The target is a putative 3-ketoacyl-acyl carrier protein reductase from leotiomyceta.

Target sequence: MTDNNIKGRLALITGASGGIGAACARDLAIRGLHLALTYWKNKNALLDVVSKIRALTPETSKLRISIHQVDLSQVDQITRLFDEIRDHHHKHIDILVSNAGYGKRIVNIWYETTRDKIIR

Starting binder: DDDEEEFKKLLKKFGILIIVIRLPSGGGPPEFFVHFYFDDDDDDDDIKKAIKIAETLIKELRKMAKSMGKKKVVDELDKLLEYLKELRELL

This is the structural model for those sequences.
């Protein structure tokens, strides 16, 4: 690991309006990352997530946080998403959290680089 | 060192499919982690859809890395894409 400083970098978090996506957004914001957050149908839930993040600390209140509506099942909308992020933040994405399309209860599973392991 | 451990702890907090791509500023290799969550009740189709969405997002990130001339990042993303394809096909 030659560069461990993530403060000030940009994270894209898909499915950020609740659950694990919202938790990811909170944790990365506390660590000082600017955020690009997505939702599909529930904008108000995502706005609530953003409001809570901005209330956490003086530092998180100053972060650039962008909100993007995207149907992640549609490839052209994903292409548009990346254009919107580039235009808003003028930074490359350093962290991607892919949480889209999966809203079910999560069981504790960790699966690193081993391709032949499926947990549960 | 301590930042690396915190980063790994952050990844372990998140569910389903977490792909962290760190573009090196100091010339080292890119770093990424993949974390999957599976619910006992999950339909294989839902899991396959989640993996496919991640593949699409990674392809866009690959385009970005390629435009930046980051050949090592592109190569590693290609390996991750093949890995995700193999996993999806096992389901």
């Amino acid at each position: 690991m030659t560069d461990n400083n993530i403060k000030g970098r940009l994270a894209l978090i898909t499915g950020a309006s609740g659950g694990i996506g919202a938790a990811c957004a909170r944790d990365l914001a506390i660590r000082g990352l600017h955020l690009a957050l997505t939702y599909w149908k529930n904008k108000n839930a995502l706005l609530d997530v953003v409001s809570k993040i901005r209330a956490l600390t003086p530092e998180t209140s100053k972060l650039r946080i962008s909100i993007h509506q995207v149907d992640l099942s549609q490839v052209d909308q994903i292409t548009r998403l990346f254009d919107e992020i580039r235009d808003h933040h003028h930074k490359h994405i350093d962290i991607l959290v892919s949480n889209a399309g999966y809203g079910k209860r999560i069981v504790n599973i960790w699966y690193e680089t081993t391709r032949d392991k499926i947990i549960r | 060192d301590d930042d690396e451990e915190e980063f790994k702890k952050l990844l372990k907090k998140f569910g389903i499919l977490i792909i962290v791509i760190r573009l090196p500023s100091g010339g080292g290799p890119p770093e990424f982690f993949v974390h999957f969550y599976f619910d006992d009740d999950d339909d294989d189709d839902d899991i396959k859809k989640a993996i496919k969405i991640a593949e699409t997002l990674i392809k866009e990130l690959r385009k970005m890395a390629k435009s930046m001339g980051k050949k090592k990042v592109v190569d590693e993303l290609d390996k991750l894409l093949e890995y995700l394809k193999e996993l999806r096909e096992l389901l």

Every structure and binding outcome here comes from prediction, and none from measurement.

## Mutant 1: E6->D and S25->A

What happens when the binder's first helix takes E6->D and a loop takes S25->A?

Result: Predicted binding is about the same, so the starting design remains the running best. The shorter D6 loses a faint contact with target R31, while A25 grazes target R9 as serine does. The pose shifts, and binder D39 gains a hydrogen bond to the backbone of target K104.

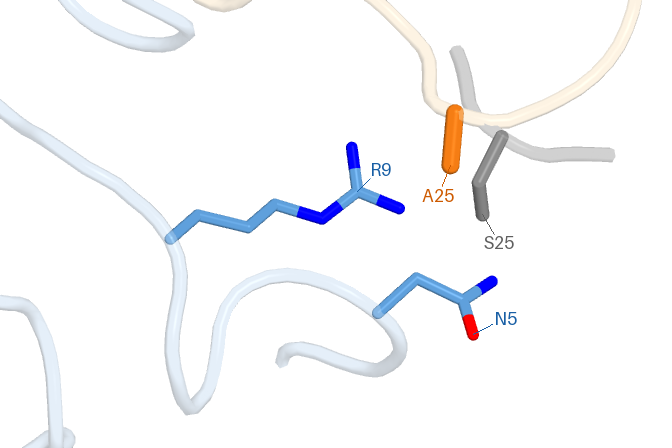
S25->A near target N5 and R9, with the old side chain gray, the new one orange and target residues blue. Throughout, dashed lines are the polar contacts of just the one model drawn; the text counts only contacts that most of the models share.

## Mutant 2: D39->S and L57->K

How does the binder fare with D39->S in a loop and L57->K in its second helix?

Result: The predicted loss is large, and neither mutation is kept. D39 only brushes target K104 and I106, whereas L57 rests against target T14, I78 and L96. Placing a charge on that largely hydrophobic patch is probably costly, but the mutant has no reliable pose and neither change is isolated.

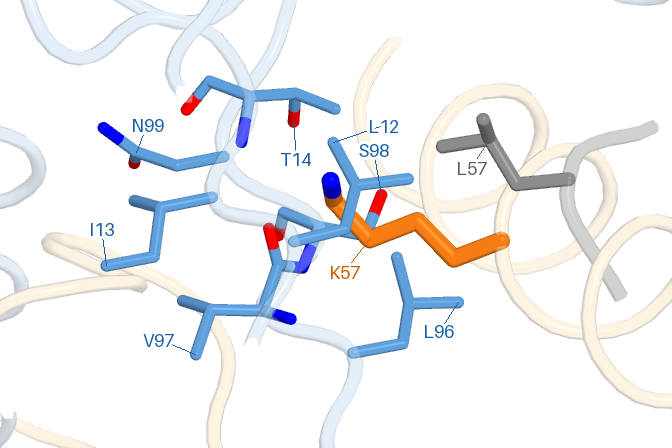
L57->K overlaid on the earlier pose, near target T14, L96 and S98.

## Mutant 3: L10->V

Does L10->V, in the first helix, matter?

Result: Predicted binding hardly changes, and L10 stays. Leucine lies against target D27, while the shorter valine finds no lasting contact in a shifted pose. That pairing of a hydrocarbon with an acid apparently contributes little.

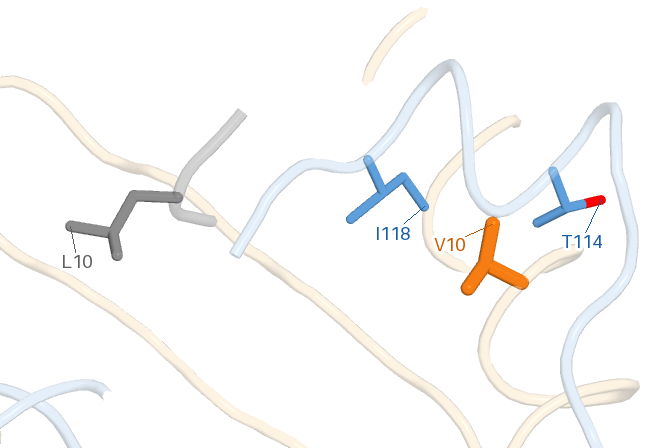
L10->V, with the old binder overlaid on the new pose, near target T114 and I118.

## Mutant 4: L57->P and L87->F

What about L57->P in the second helix with L87->F in the third?

Result: The mutant is less likely to bind, by the model, and is dropped. Its pose is uncertain. L87 has no regular target contact to lose, so suspicion falls on proline, which disrupts helices and replaces the leucine touching target T14, I78 and L96.

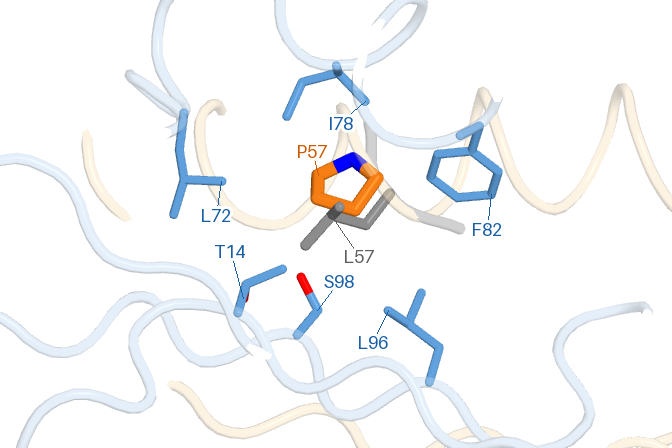
L57->P among target T14, I78, F82 and L96.

## Mutant 5: F38->Y and D46->E

What follows from F38->Y in a loop and D46->E in the second helix?

Result: Predicted binding is stronger, and this becomes the running best. As the pose shifts, the ring at 38, now bearing a hydroxyl, trades light contact with target V107 and I109 for light contact with target K104, R105 and I106. Neither acid at 46 engages the target steadily. These contacts do not explain the gain.

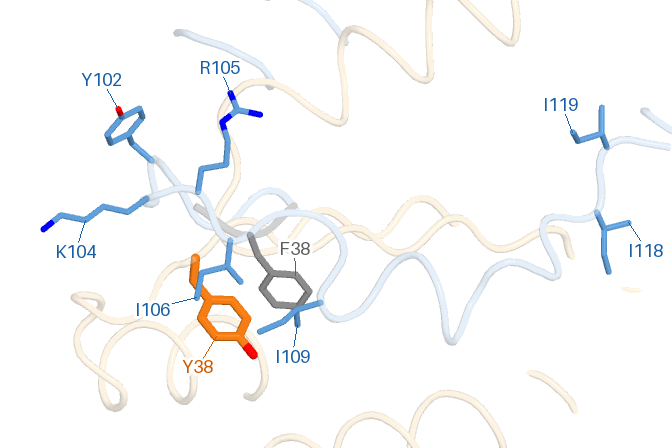
F38->Y near target K104, R105, I106 and I109.

## Mutant 6: K8->F and D42->S

Do K8->F in the first helix and D42->S in a loop alter the prediction?

Result: The mutant is about level by the score and is not adopted. F8 loses lysine's glancing contact with target I119, and position 42 has no stable partner either way. The pose moves, bringing binder F7 against target C24 without evident net benefit.

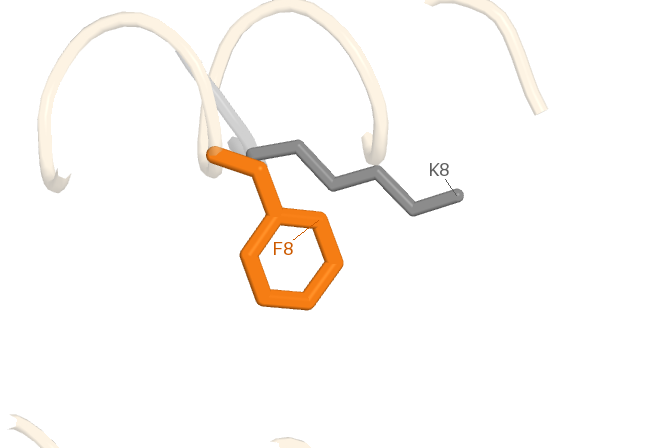
K8->F, with no target residue close enough to draw.

## Mutant 7: Y37->D and M64->Q

How do Y37->D in a loop and M64->Q in the second helix perform?

Result: This is expected to be a stronger binder, and both mutations carry forward. Q64 preserves methionine's packing against target H92 and I93, and its amide adds a hydrogen bond to the I93 backbone. That may explain the gain, though the pose also shifts and D37 gives up tyrosine's contact with target R105.

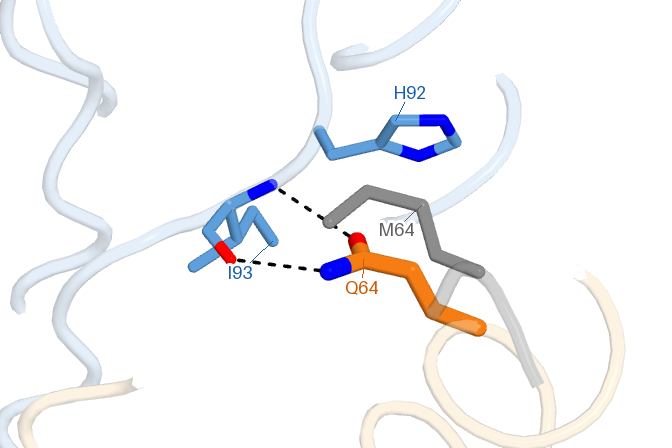
M64->Q beside target H92 and I93.

## Mutant 8: I21->L and I58->F

What comes of I21->L in the first strand and I58->F in the second helix?

Result: Predicted binding is much weaker, so both are discarded. Position 21 retains its backbone hydrogen bond with target L96 but stops packing against it. F58 presses on L96, which I58 only skims, and binder L57 loses that contact. The bulky ring may crowd out better packing. In the shifted pose, new contacts from binder R22 and D39 do not compensate.

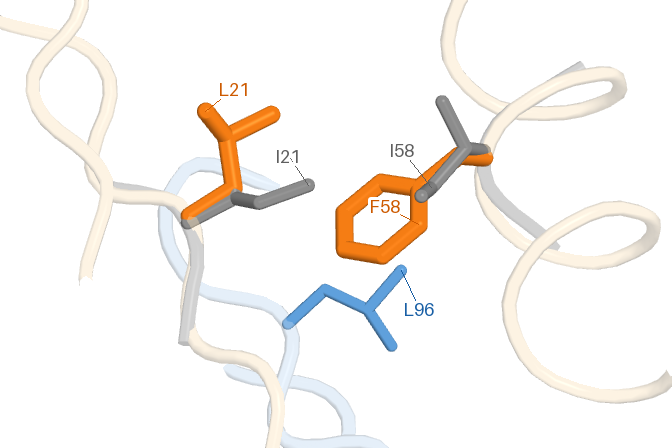
I21->L and I58->F around target L96.

## Mutant 9: F14->Q and F32->I

What is the effect of F14->Q in a loop and F32->I in the second strand?

Result: The pair brings a predicted gain and joins the running best. The pose shifts, and branched I32 settles against target T114, where phenylalanine merely grazes target E112. Q14 adds a faint contact with target G103 to the one with target Y102. The firmer packing at 32 may help, but credit cannot be separated.

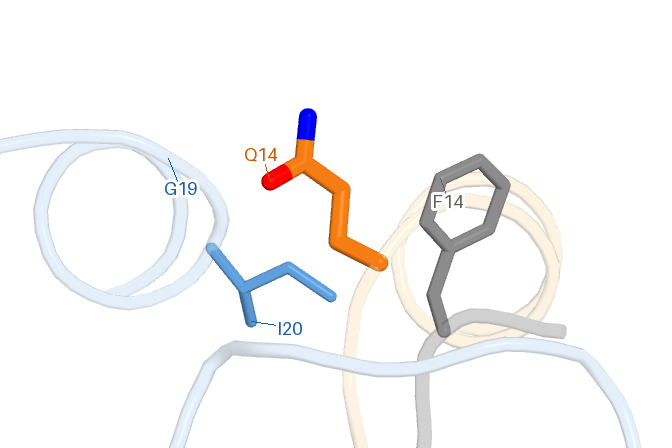
F14->Q near target G19 and I20.

## Mutant 10: I16->G

What does I16->G do, just before the first strand?

Result: The mutant is superior by the score and becomes the running best. Isoleucine packs against target Y102, whereas glycine only brushes target A100, G101 and Y102. Yet in the new pose, binder L10 meets target I20, binder I18 meets target G101, and binder K13 forms a backbone hydrogen bond with target K104. Glycine's small size and flexibility probably let its neighbours fit more closely.

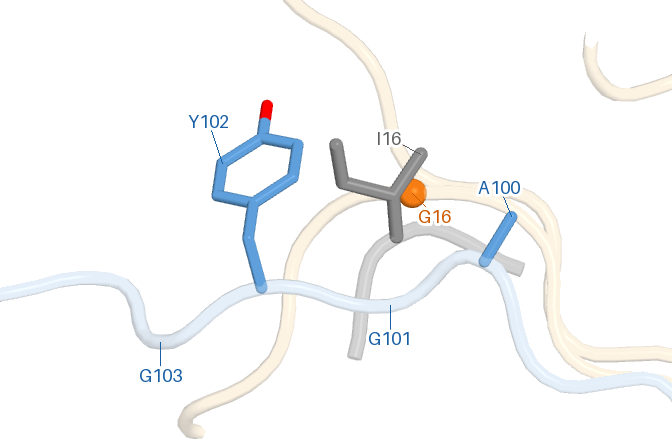
I16->G beside target A100, G101, Y102 and G103.

## Mutant 11: E60->Q

Does the second helix respond to E60->Q?

Result: Predicted binding is essentially unchanged, and E60 stays. Glutamine loses the hydrogen bond and packing with target T79 but still leans on target F82. Both the charge and that bond seem dispensable.

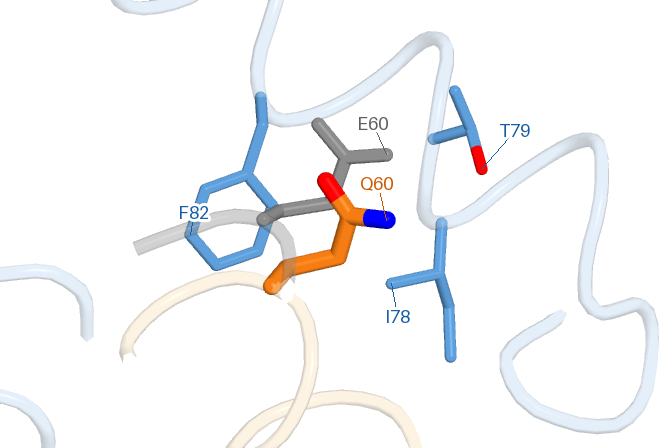
E60->Q near target I78, T79 and F82.

## Mutant 12: L23->K and Y38->N

What happens with the loop mutations L23->K and Y38->N?

Result: This is expected to be a far weaker binder and is set aside. K23 keeps leucine's packing and backbone bond with target D94, adding a hydrogen bond to the target I93 backbone. N38, however, loses tyrosine's packing on target Y102. The pose shifts, separating binder K13 and D37 from target K104, and binder I18 from target G101. Removing the ring is the likelier cause, though it is not tested alone.

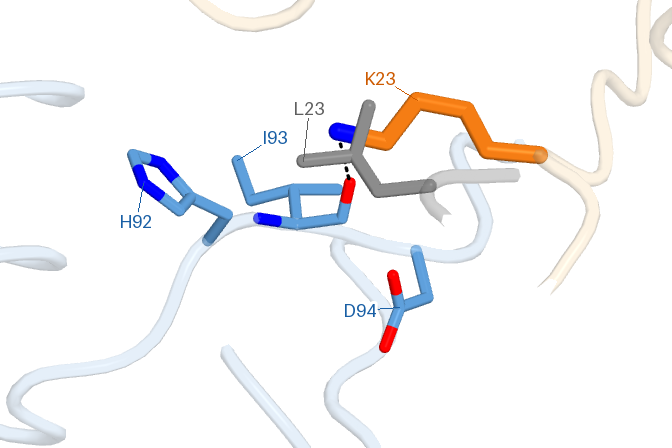
L23->K beside target H92, I93 and D94.

## Mutant 13: D40->P and I47->V

How does D40->P in a loop combine with I47->V in the second helix?

Result: There is no clear predicted gain or loss, and the running best stands. Position 40 remains without a steady partner. In a shifted pose, V47 newly reaches target Y102, as do added contacts from binder G16, D37 and D42. These may offset the loss of binder D3's salt bridge to target R31, K13's bond to target K104 and I18's packing on target G101.

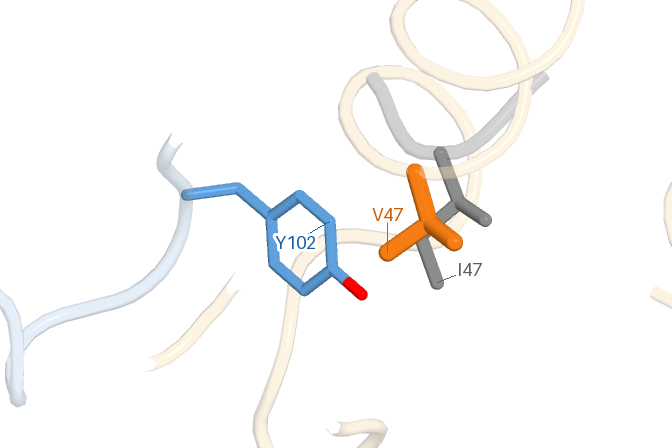
I47->V next to target Y102.

## Mutant 14: I18->V and L57->V

What follows from I18->V in the first strand and L57->V in the second helix?

Result: The mutant is inferior by the score and is not kept. V18 touches target N99 instead of I20 and G101. V57 retains target I78 but exchanges target T14 and S98 for F82 and L96. The shorter side chains may fill their sites less well. The shifted pose gains contacts with target R105, I109 and W110 but loses bonds to target Y102 and K104.

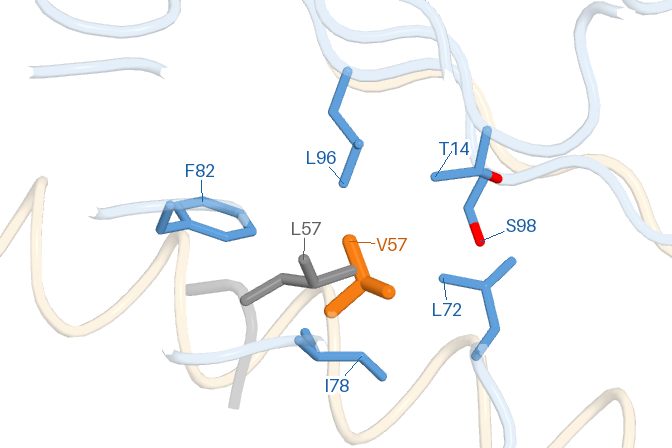
L57->V among target T14, I78, F82, L96 and S98.

## Mutant 15: I18->T and I19->L

How does the first strand take I18->T and I19->L?

Result: Predicted binding is weaker, and both are dropped. L19 keeps the backbone bond with target S98 and adds packing there. Polar T18 hydrogen-bonds to target N99 but, like valine, abandons target I20 and G101, suggesting that isoleucine's reach matters. The pose moves, breaking the salt bridge to target R31 and backbone bonds to target Y102 and K104.

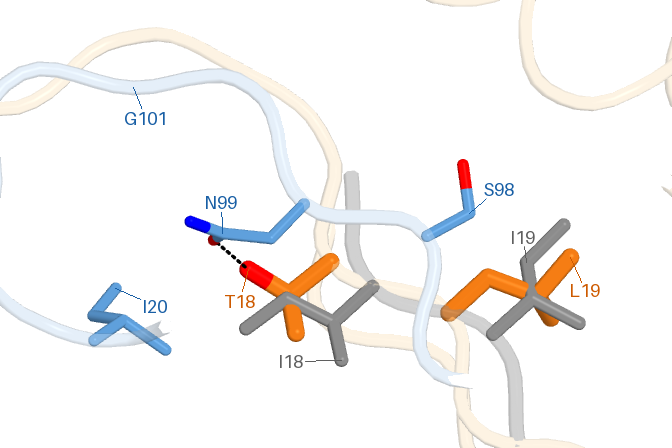
I18->T and I19->L near target I20, S98, N99 and G101.

## Mutant 16: K52->E

Does reversing a charge with K52->E, in the second helix, make a difference?

Result: The mutant is about as likely to bind, by the model, and K52 stays. Neither side chain contacts the target consistently, which probably explains the indifference.

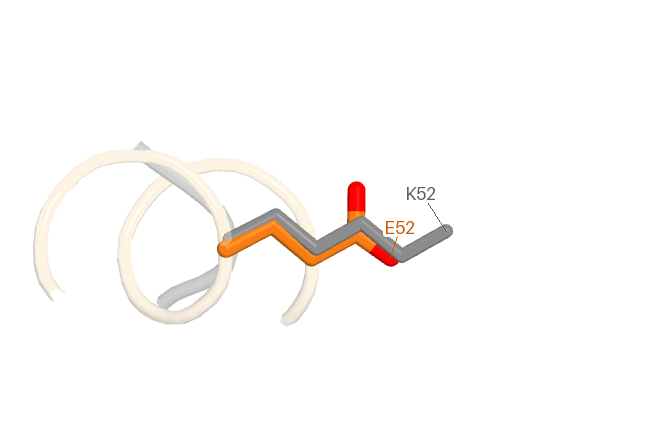
K52->E, with no target residue near enough to show.

## What the predictions favor

Mutant 10 is the overall best, carrying F14->Q, I16->G, F32->I, Y37->D, F38->Y, D46->E and M64->Q. Its predicted binding is far stronger than the starting design's, and its modelled interface is confident.

Final binder: DDDEEEFKKLLKKQGGLIIVIRLPSGGGPPEIFVHFDYDDDDDDDEIKKAIKIAETLIKELRKQAKSMGKKKVVDELDKLLEYLKELRELL

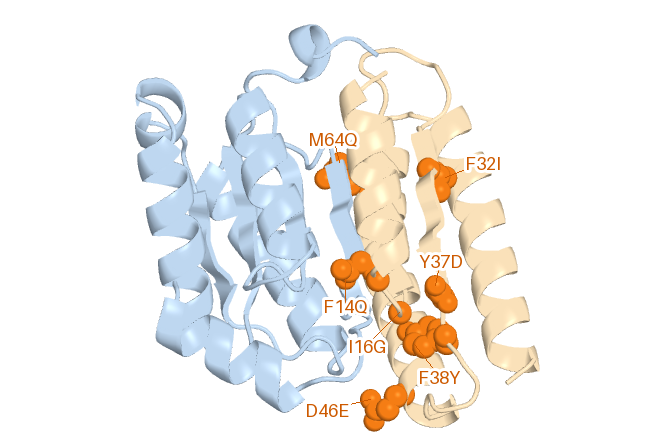
The final complex, with the target pale blue, the binder pale orange and the changed side chains as orange spheres.

The predictions favor a binder strand that pairs with the target's backbone: binder L17, I19, I21 and L23 bond to target A100, S98, L96 and D94. Glycine at binder 16 appears to let the pairing extend to target Y102 and K104.

Hydrophobic side chains flank this strand. Binder F7, L10, L11 and I18 gather on target I20, while binder L57 covers target T14, I78 and S98, and binder I21 and L61 meet target L96. Farther out, the favored design offers a glutamine at 64 for the target I93 backbone, an aromatic ring at 38 for target Y102, and acids at 3 and 37 for target R31 and K104.

The predictions disfavor charge, proline or a shorter side chain at binder 57, valine or threonine at 18, reshaped packing at 21 and 58, and loss of the ring at 38. Each warning rests on paired mutations, so individual blame remains an inference.